# Editing a minibinder against a DUF455 family protein

Our target was a DUF455 family protein from Anaerolineales bacterium, possibly one domain of it.

Target sequence: MSPTCYPIQAERTMDPITELDTLSDPDYLAAFAAGSLPPRLWTHYAHIRMAWLVLSELPFPLAVQRIRSGILNYNTVALGRPEAYHESITLCYAHLIAGALRPDQPWPDFVTANPDLFSNSKAYLGRFYSQDRLFSDEARQGFVLPDLAPLPRQAALEAYLATGP

Starting minibinder, 66 residues: METEEQRRLLSLMRERFREMKERGEKISPEEYFYFYQIAMDAKEAGVEVTPEEKEIIEELILYFMA

Here is the predicted structure of the unmutated complex.
């Protein structure tokens, strides 16, 4: 199979963060919910924006339910990979975002205030999880606690987990 | 997907990531998605990967799942 059957498009090297920023919140959320958001835009930045929008509007237990169901739907409809959903990563970031929320803070200010959330996920999560634990089927299928260091505010997350799914 | 084809596609992925590093080029979002599909197919099929390929696959997983 030749490389030309899988084009490397120079005109498609546009920064996905800049491109996502052109979408209003309602347009972004609608595209995500419909599965029409292009997978090239479904980056870590996009995951955080979606979770931030949901967490800004709903209490944590309801927000987690909405975030989980939204990602499962997107993985199914847009990616064709329902099994790719990762519970531990999803809940970990929802928890970290929830702890970083400030009232009436616009999205650009949230991004600027929280560089760790937008940094390389492998490096950041690797402060808390070994690679073997993070990439295990157990961590993907259900939430597992970190094995290297506790998350910020981990006791609050544990209290949430103790009240059920 | 057949193991030989998956092996070939993983090698293509590895070489493209090496080119990026050697030339200071960014892999486009479209290429990330293309390689993500290759990585997930290989993972589901249980294809044996090199240590270099494993690190790339982990990066792709986090790019699209985190």

Every structure and every binding effect in this talk was computed; nothing was measured.

## E30→D

The starting design was our first current lead. E30, on the binder's second helix, formed salt bridges with target R12 and R40. The substitution kept the acid but shortened its side chain.

The E30→D variant bound the target much better, probably, and became the current lead. D30 kept the salt bridge with R12 and packed against P7 and R40. Elsewhere, binder R16 and E31 gained hydrogen bonds to target Y6, while Y63 lost its packing on T43. Perhaps the shorter acid simply fitted better beside these arginines.

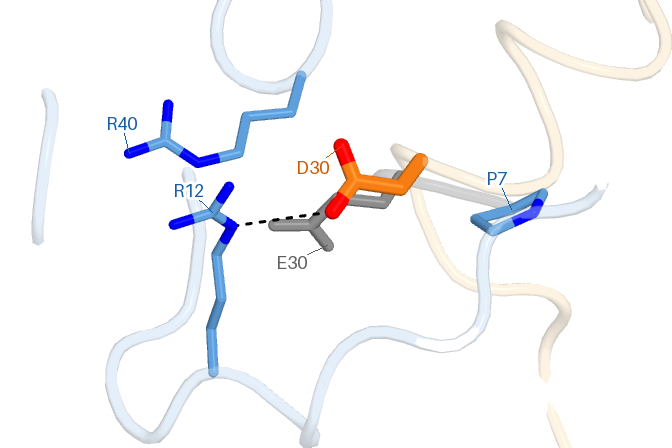
E30→D with target residues P7, R12 and R40; the old side chain is gray, the new one orange and the target's residues blue. Here and below, any dashes link polar atoms that lie close in one sampled model; a bond that most other predictions lack is treated as absent in the text.

## Y36→F

Y36, also on helix 2, lay against target R81. Phenylalanine keeps the ring and drops the hydroxyl.

What Y36→F did to binding, the model said, was weaken it severely, so the lead kept its tyrosine. F36 packed on A84 instead of R81, and nearby E44 lost its salt bridge with R81. Binder K43 did gain one with D137. The likely reason is polarity: a bare ring may suit the neighborhood of a charged arginine less well than a tyrosine.

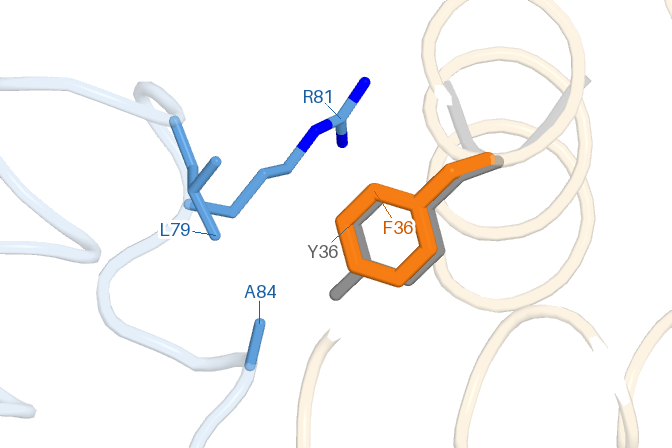
Y36→F with target residues L79, R81 and A84.

## Y63→N

Y63, on helix 3, made only light contact with target R40, W42, T43 and H47. Asparagine is smaller, polar and not aromatic.

The Y63→N variant's predicted grip on the target was far looser than before, and the lead stood. N63's side chain hydrogen-bonded to the backbone of S121, but D30 lost its salt bridge with R12 and Y36 its packing on R81. One new hydrogen bond probably didn't make up for the lost aromatic bulk.

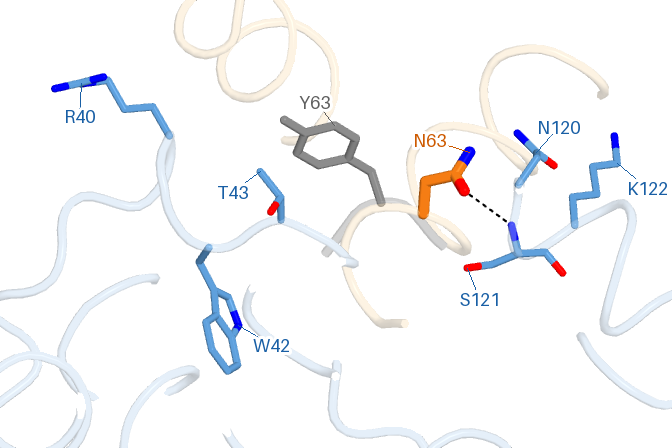
Y63→N with target residues R40, W42, T43, N120, S121 and K122.

## D41→W

D41, on helix 2, held a salt bridge with target R81. This substitution exchanged a small acid for the largest aromatic side chain.

The D41→W variant bound the target much worse, probably; D41 stayed. The model offered no reliable placement for W41, so we can't say what it touched. Losing the negative charge opposite R81 is the plainest explanation.

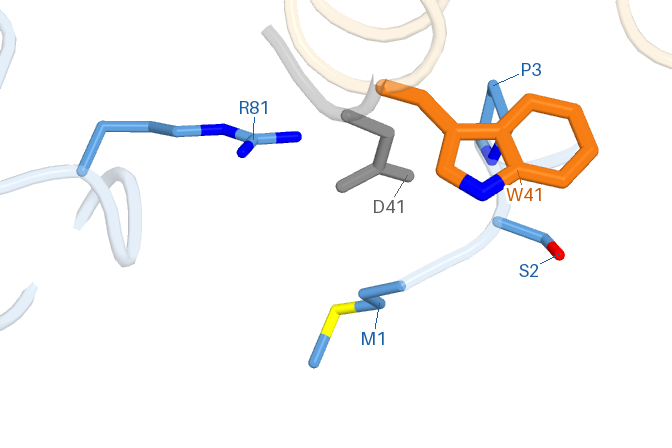
D41→W with target residues M1, S2, P3 and R81.

## E59→D

E59, on helix 3, had no steady contact with the target. Aspartate shortened it by one carbon.

What E59→D did to binding was leave it about as it was, by the prediction, and the lead was not replaced. D59 formed a salt bridge with target K122, while D30, on the other helix, lost its own with R12. One ion pair gained and another lost may roughly have cancelled out.

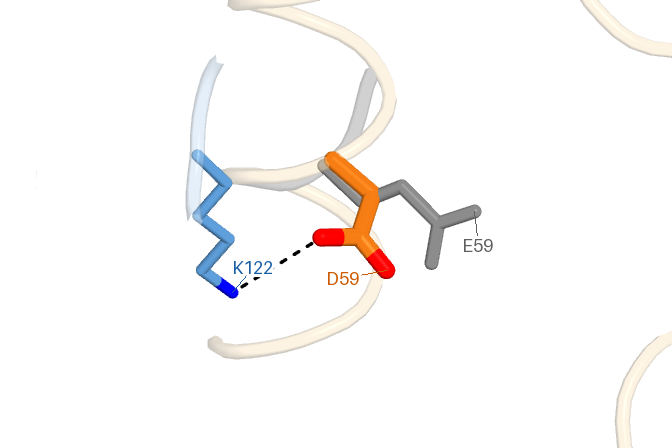
E59→D with target residue K122.

## R16→K + E31→Q + F64→L

Three substitutions went in together. On helix 1, R16 hydrogen-bonded to target Y6; on helix 2, E31 did the same and packed against that tyrosine. On helix 3, F64 packed on P39 and L79, and its backbone hydrogen-bonded to W42 and H47.

The triple variant's predicted grip on the target was far looser than before, so none of the three was kept. No new side chain had a trustworthy position. Leucine's smaller, non-aromatic side chain may have filled the space at P39 and L79 poorly, but the trial can't separate the three edits.

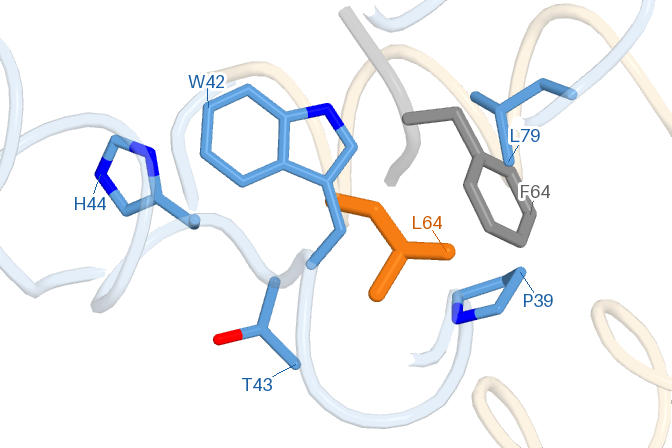
F64→L with target residues P39, W42, T43, H44 and L79.

## A66→E

A66 is the binder's last residue, in a loop. Its backbone hydrogen-bonded to target H44. Glutamate brought length and a negative charge.

The A66→E variant bound the target much worse, probably, and alanine remained in the lead. E66 could not be placed with confidence, so its contacts are unknown. A long, charged side chain may be too much for a spot that had held a methyl group.

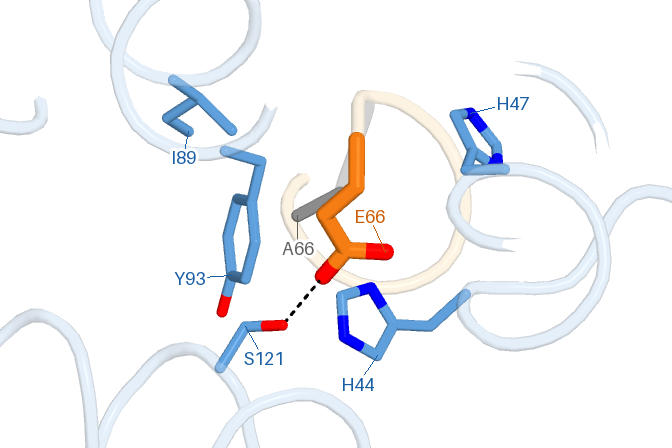
A66→E with target residues H44, H47, I89, Y93 and S121.

## F33→L + Y36→F + F64→N

Two of these positions were familiar. F33, on helix 2, packed on target P39 and L79, as did F64 from helix 3; Y36 lay on R81.

What the three did to binding together was weaken it severely, on the model's account, and the lead was unchanged. The poses were too uncertain to read. Y36→F had already looked this harmful alone, so the other two can't be judged here, though they did strip aromatic surface from the P39 and L79 patch.

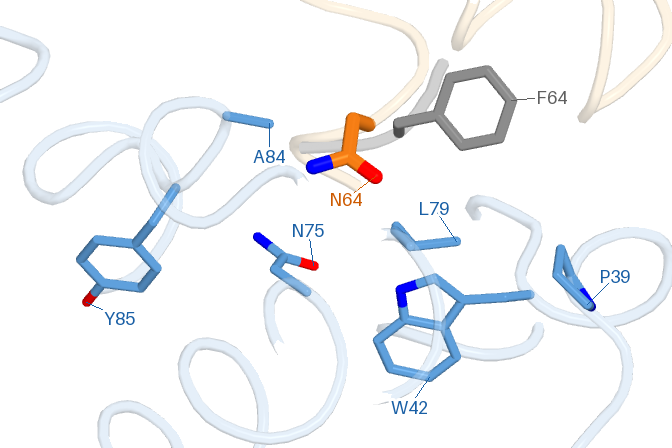
F64→N with target residues P39, W42, N75, L79, A84 and Y85.

## R16→E

R16, on helix 1, hydrogen-bonded to target Y6. Glutamate reversed its charge.

The R16→E variant's predicted grip on the target was far looser than before; arginine stayed. E16 found no steady partner. D30 lost its salt bridge with R12, Y34 its packing on P7, and F35 its packing on Y6. The charge reversal is the likely culprit, though how it reached those neighbors isn't clear from the contacts.

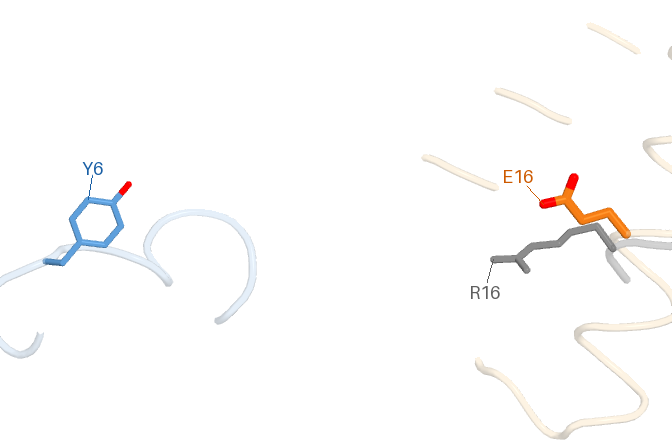
R16→E with target residue Y6.

## E31→D + I61→W + A66→I

E31 touched target Y6 by hydrogen bond and packing, I61 on helix 3 packed on F135, and A66 gave its backbone hydrogen bond to H44.

This variant bound the target much worse, probably, and the lead held. None of the new side chains had a dependable pose. Two of the edits added considerable bulk, which may have been hard to accommodate, but we can't assign blame among the three.

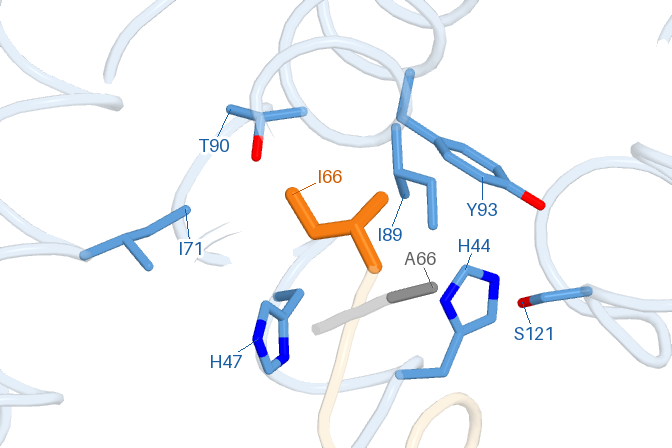
A66→I with target residues H44, H47, I71, I89, T90, Y93 and S121.

## E58→D + E59→D + M65→S

All three sit on helix 3. E58 packed on target F135, E59 had no steady contact, and M65 packed on N75 and A84.

What this trio did to binding was strengthen it, the model predicted, and all three joined D30 in the current lead. D58 still packed on F135, D59 paired with K122, and S65 moved to I89. Y36 gained packing on L79, and A66 on Y93, although R16 and E31 lost their hydrogen bonds to Y6. E59→D had been neutral alone, so the gain may come from the other two or from the combination. A smaller residue at 65 perhaps let the helix settle closer.

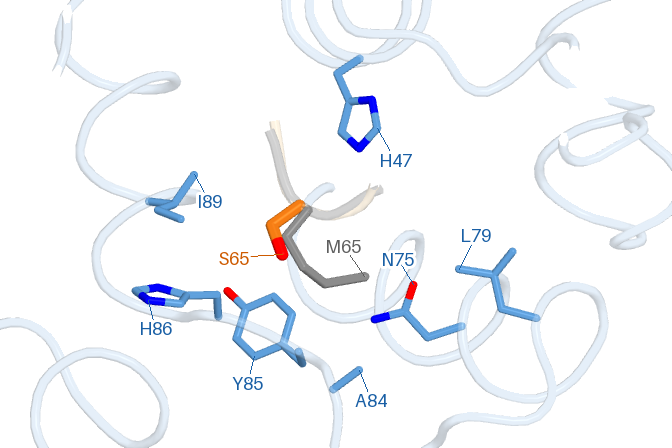
M65→S with target residues H47, N75, L79, A84, Y85, H86 and I89.

## D30→Q + M40→L + D58→V

In the new lead, D30 packed on target R40, M40 on R81 and D58 on F135. These substitutions removed two negative charges and a flexible thioether.

The variant's predicted grip on the target was far looser than before, and all three original residues stayed. The model gave no firm placement for the replacements. Losing acidity on a surface rich in arginine and lysine is a plausible cause, not an isolated one.

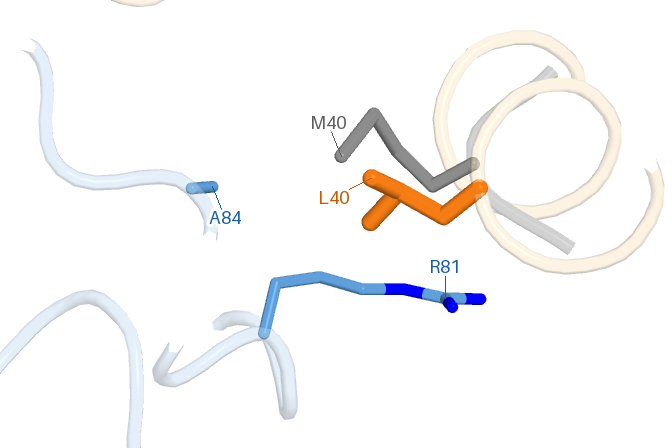
M40→L, laid onto the earlier design's pose, with target residues R81 and A84.

## Y36→Q + D41→Q + L62→Q

Here three different side chains became glutamine. Y36 packed on target L79 and R81, D41 held its salt bridge with R81, and L62 on helix 3 packed on S121, K122 and F135.

This variant bound the target much worse, probably; the lead stayed put. No glutamine could be located reliably. The set gave up an aromatic ring, a charge and a greasy contact at once, and any of these could have hurt.

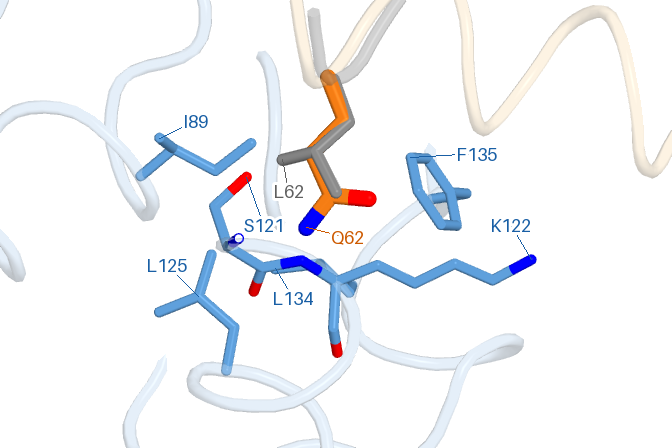
L62→Q, laid onto the earlier design's pose, with target residues I89, S121, K122, L125, L134 and F135.

## P29→V + I61→W + L62→I

P29, on helix 2, packed on target P16 and R40. I61 only grazed F135, and L62 packed on S121, K122 and F135.

What these three did to binding was weaken it severely, according to the prediction, so the lead kept P29, I61 and L62. Yet W61 packed on H86, I89, F135 and R140 and hydrogen-bonded to the backbone of A84, while I62 added I89. On the other helix, Y36 lost L79, and Q37 lost its hydrogen bond to the L79 backbone. Tryptophan's bulk may have cost more than its contacts returned.

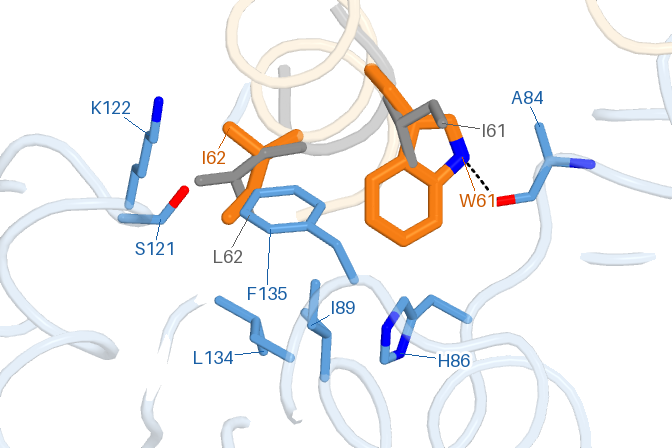
L62→I and I61→W with target residues A84, H86, I89, S121, K122, L134 and F135.

## P29→E

The same proline, packed on target P16 and R40, was now replaced alone by an acid.

The P29→E variant's predicted grip on the target was about as tight as before, and the lead kept proline. E29 packed on the same two residues, and R16 and E31 regained their hydrogen bonds to Y6. A negative charge beside R40 was presumably easy to tolerate.

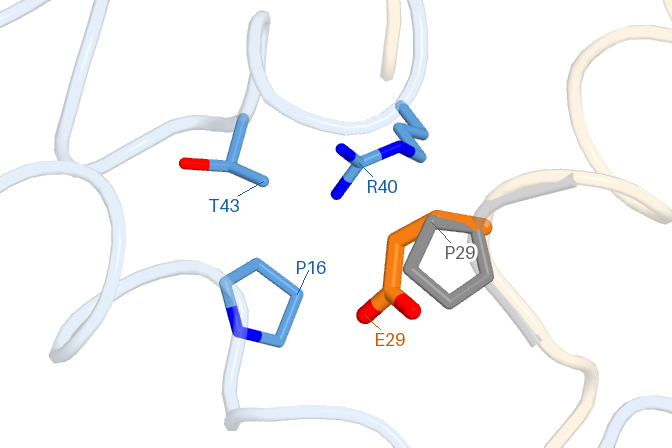
P29→E with target residues P16, R40 and T43.

## Q37→D + L62→Q + S65→T

Q37, on helix 2, hydrogen-bonded to target R81 through both side chain and backbone, and its side chain also reached the L79 backbone. L62 packed on S121, K122 and F135, and S65 on I89.

This variant bound the target much worse, probably, and was set aside. Its side chains had no dependable positions. Glutamine at 62 is poorly matched to greasy F135, but the three effects can't be untangled.

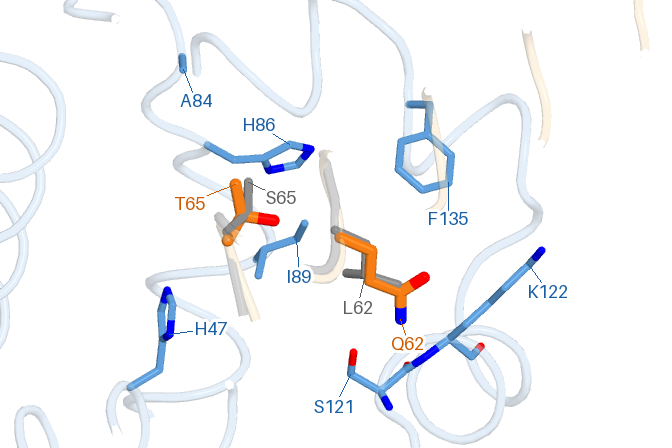
L62→Q and S65→T, laid onto the earlier design's pose, with target residues H47, A84, H86, I89, S121, K122 and F135.

## Q37→H

Next, Q37 was changed alone, from a flexible amide to an aromatic ring.

What Q37→H did to binding was weaken it, the model suggested, and glutamine stayed. H37 kept all the hydrogen bonds and even packed on target R81. But P29 lost P16, D30 lost R40 and Y36 lost L79. The bulkier ring may have disturbed its neighbors.

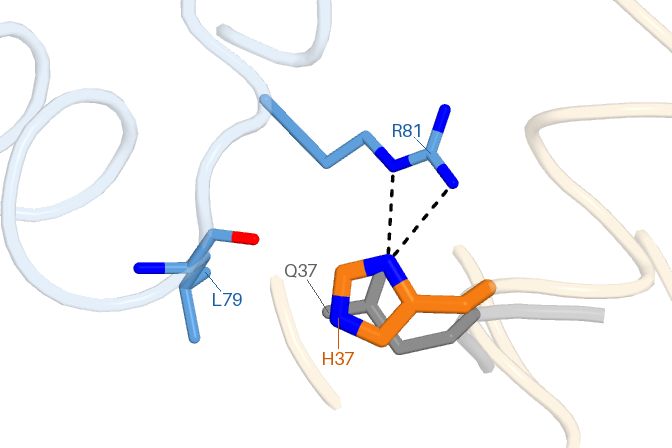
Q37→H with target residues L79 and R81.

## P29→V + Q37→H + E44→A

Finally, Q37→H returned with two companions. P29 packed on target P16 and R40, and E44, on helix 2, held a salt bridge with R81.

The variant's predicted grip on the target was far looser than before, leaving the lead unchanged. V29 kept only R40, H37 lost the L79 backbone, and A44 touched nothing steadily. Q37→H had already looked harmful alone; losing E44's charge opposite R81 probably added to that.

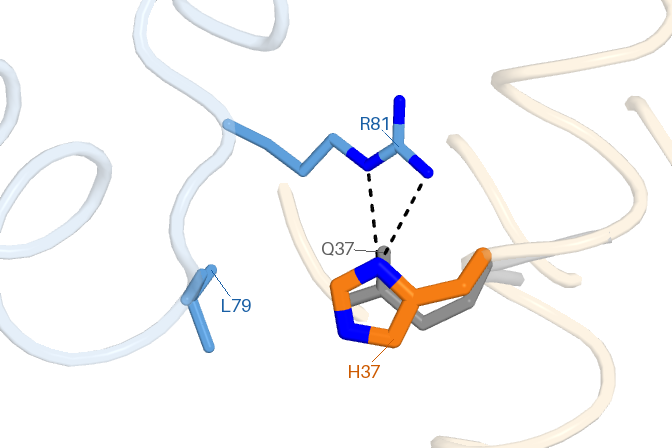
Q37→H with target residues L79 and R81.

## The final design

The overall best was the lead formed by E30→D and then E58→D + E59→D + M65→S, predicted to bind far better than the start.

Final sequence: METEEQRRLLSLMRERFREMKERGEKISPDEYFYFYQIAMDAKEAGVEVTPEEKEIIDDLILYFSA

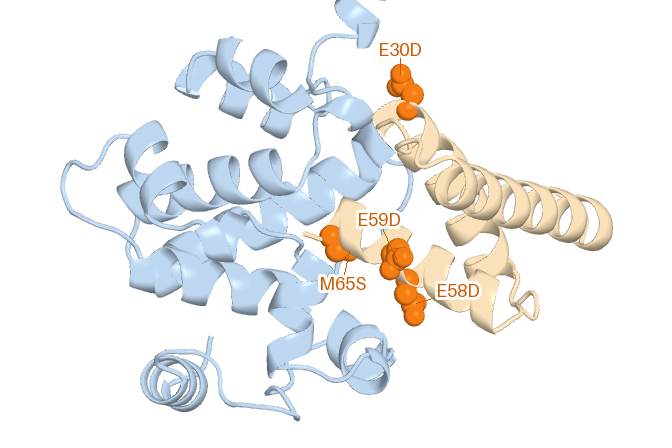
The whole final complex, with the target pale blue, the binder pale orange and the side chains that differ from the start shown as orange spheres.

## What this target wants from a binder

The predictions favor acids on the binder facing the target's basic residues. D41 and E44 answer R81, D30 sits by R40, and D59 pairs with K122. The case is strongest at 30, where shortening the acid helped, and at 41, where tryptophan alone did great harm. At 44 the evidence comes from a combination, and at 59 the shorter acid was neutral alone.

Between the two helices' charges, they favor aromatic and greasy side chains: F33 and F64 against P39 and L79, and L62 against F135. Those positions changed only in groups, so this advice is tentative. Y36 is firmer: losing just its hydroxyl was costly. Y63 also seems to need its ring, despite light contacts.

Q37 looks best left as glutamine, and R16 should not become an acid, although its hydrogen bond to Y6 seems dispensable. Position 29 tolerated glutamate; valine appeared only in failing groups. At the end of helix 3, keep A66 small, since glutamate hurt, and consider serine at 65, which came in with a winning group.

Above all, avoid removing charge opposite R81, and don't count contacts as proof: tryptophan at 61 gathered many in a variant predicted to bind far worse.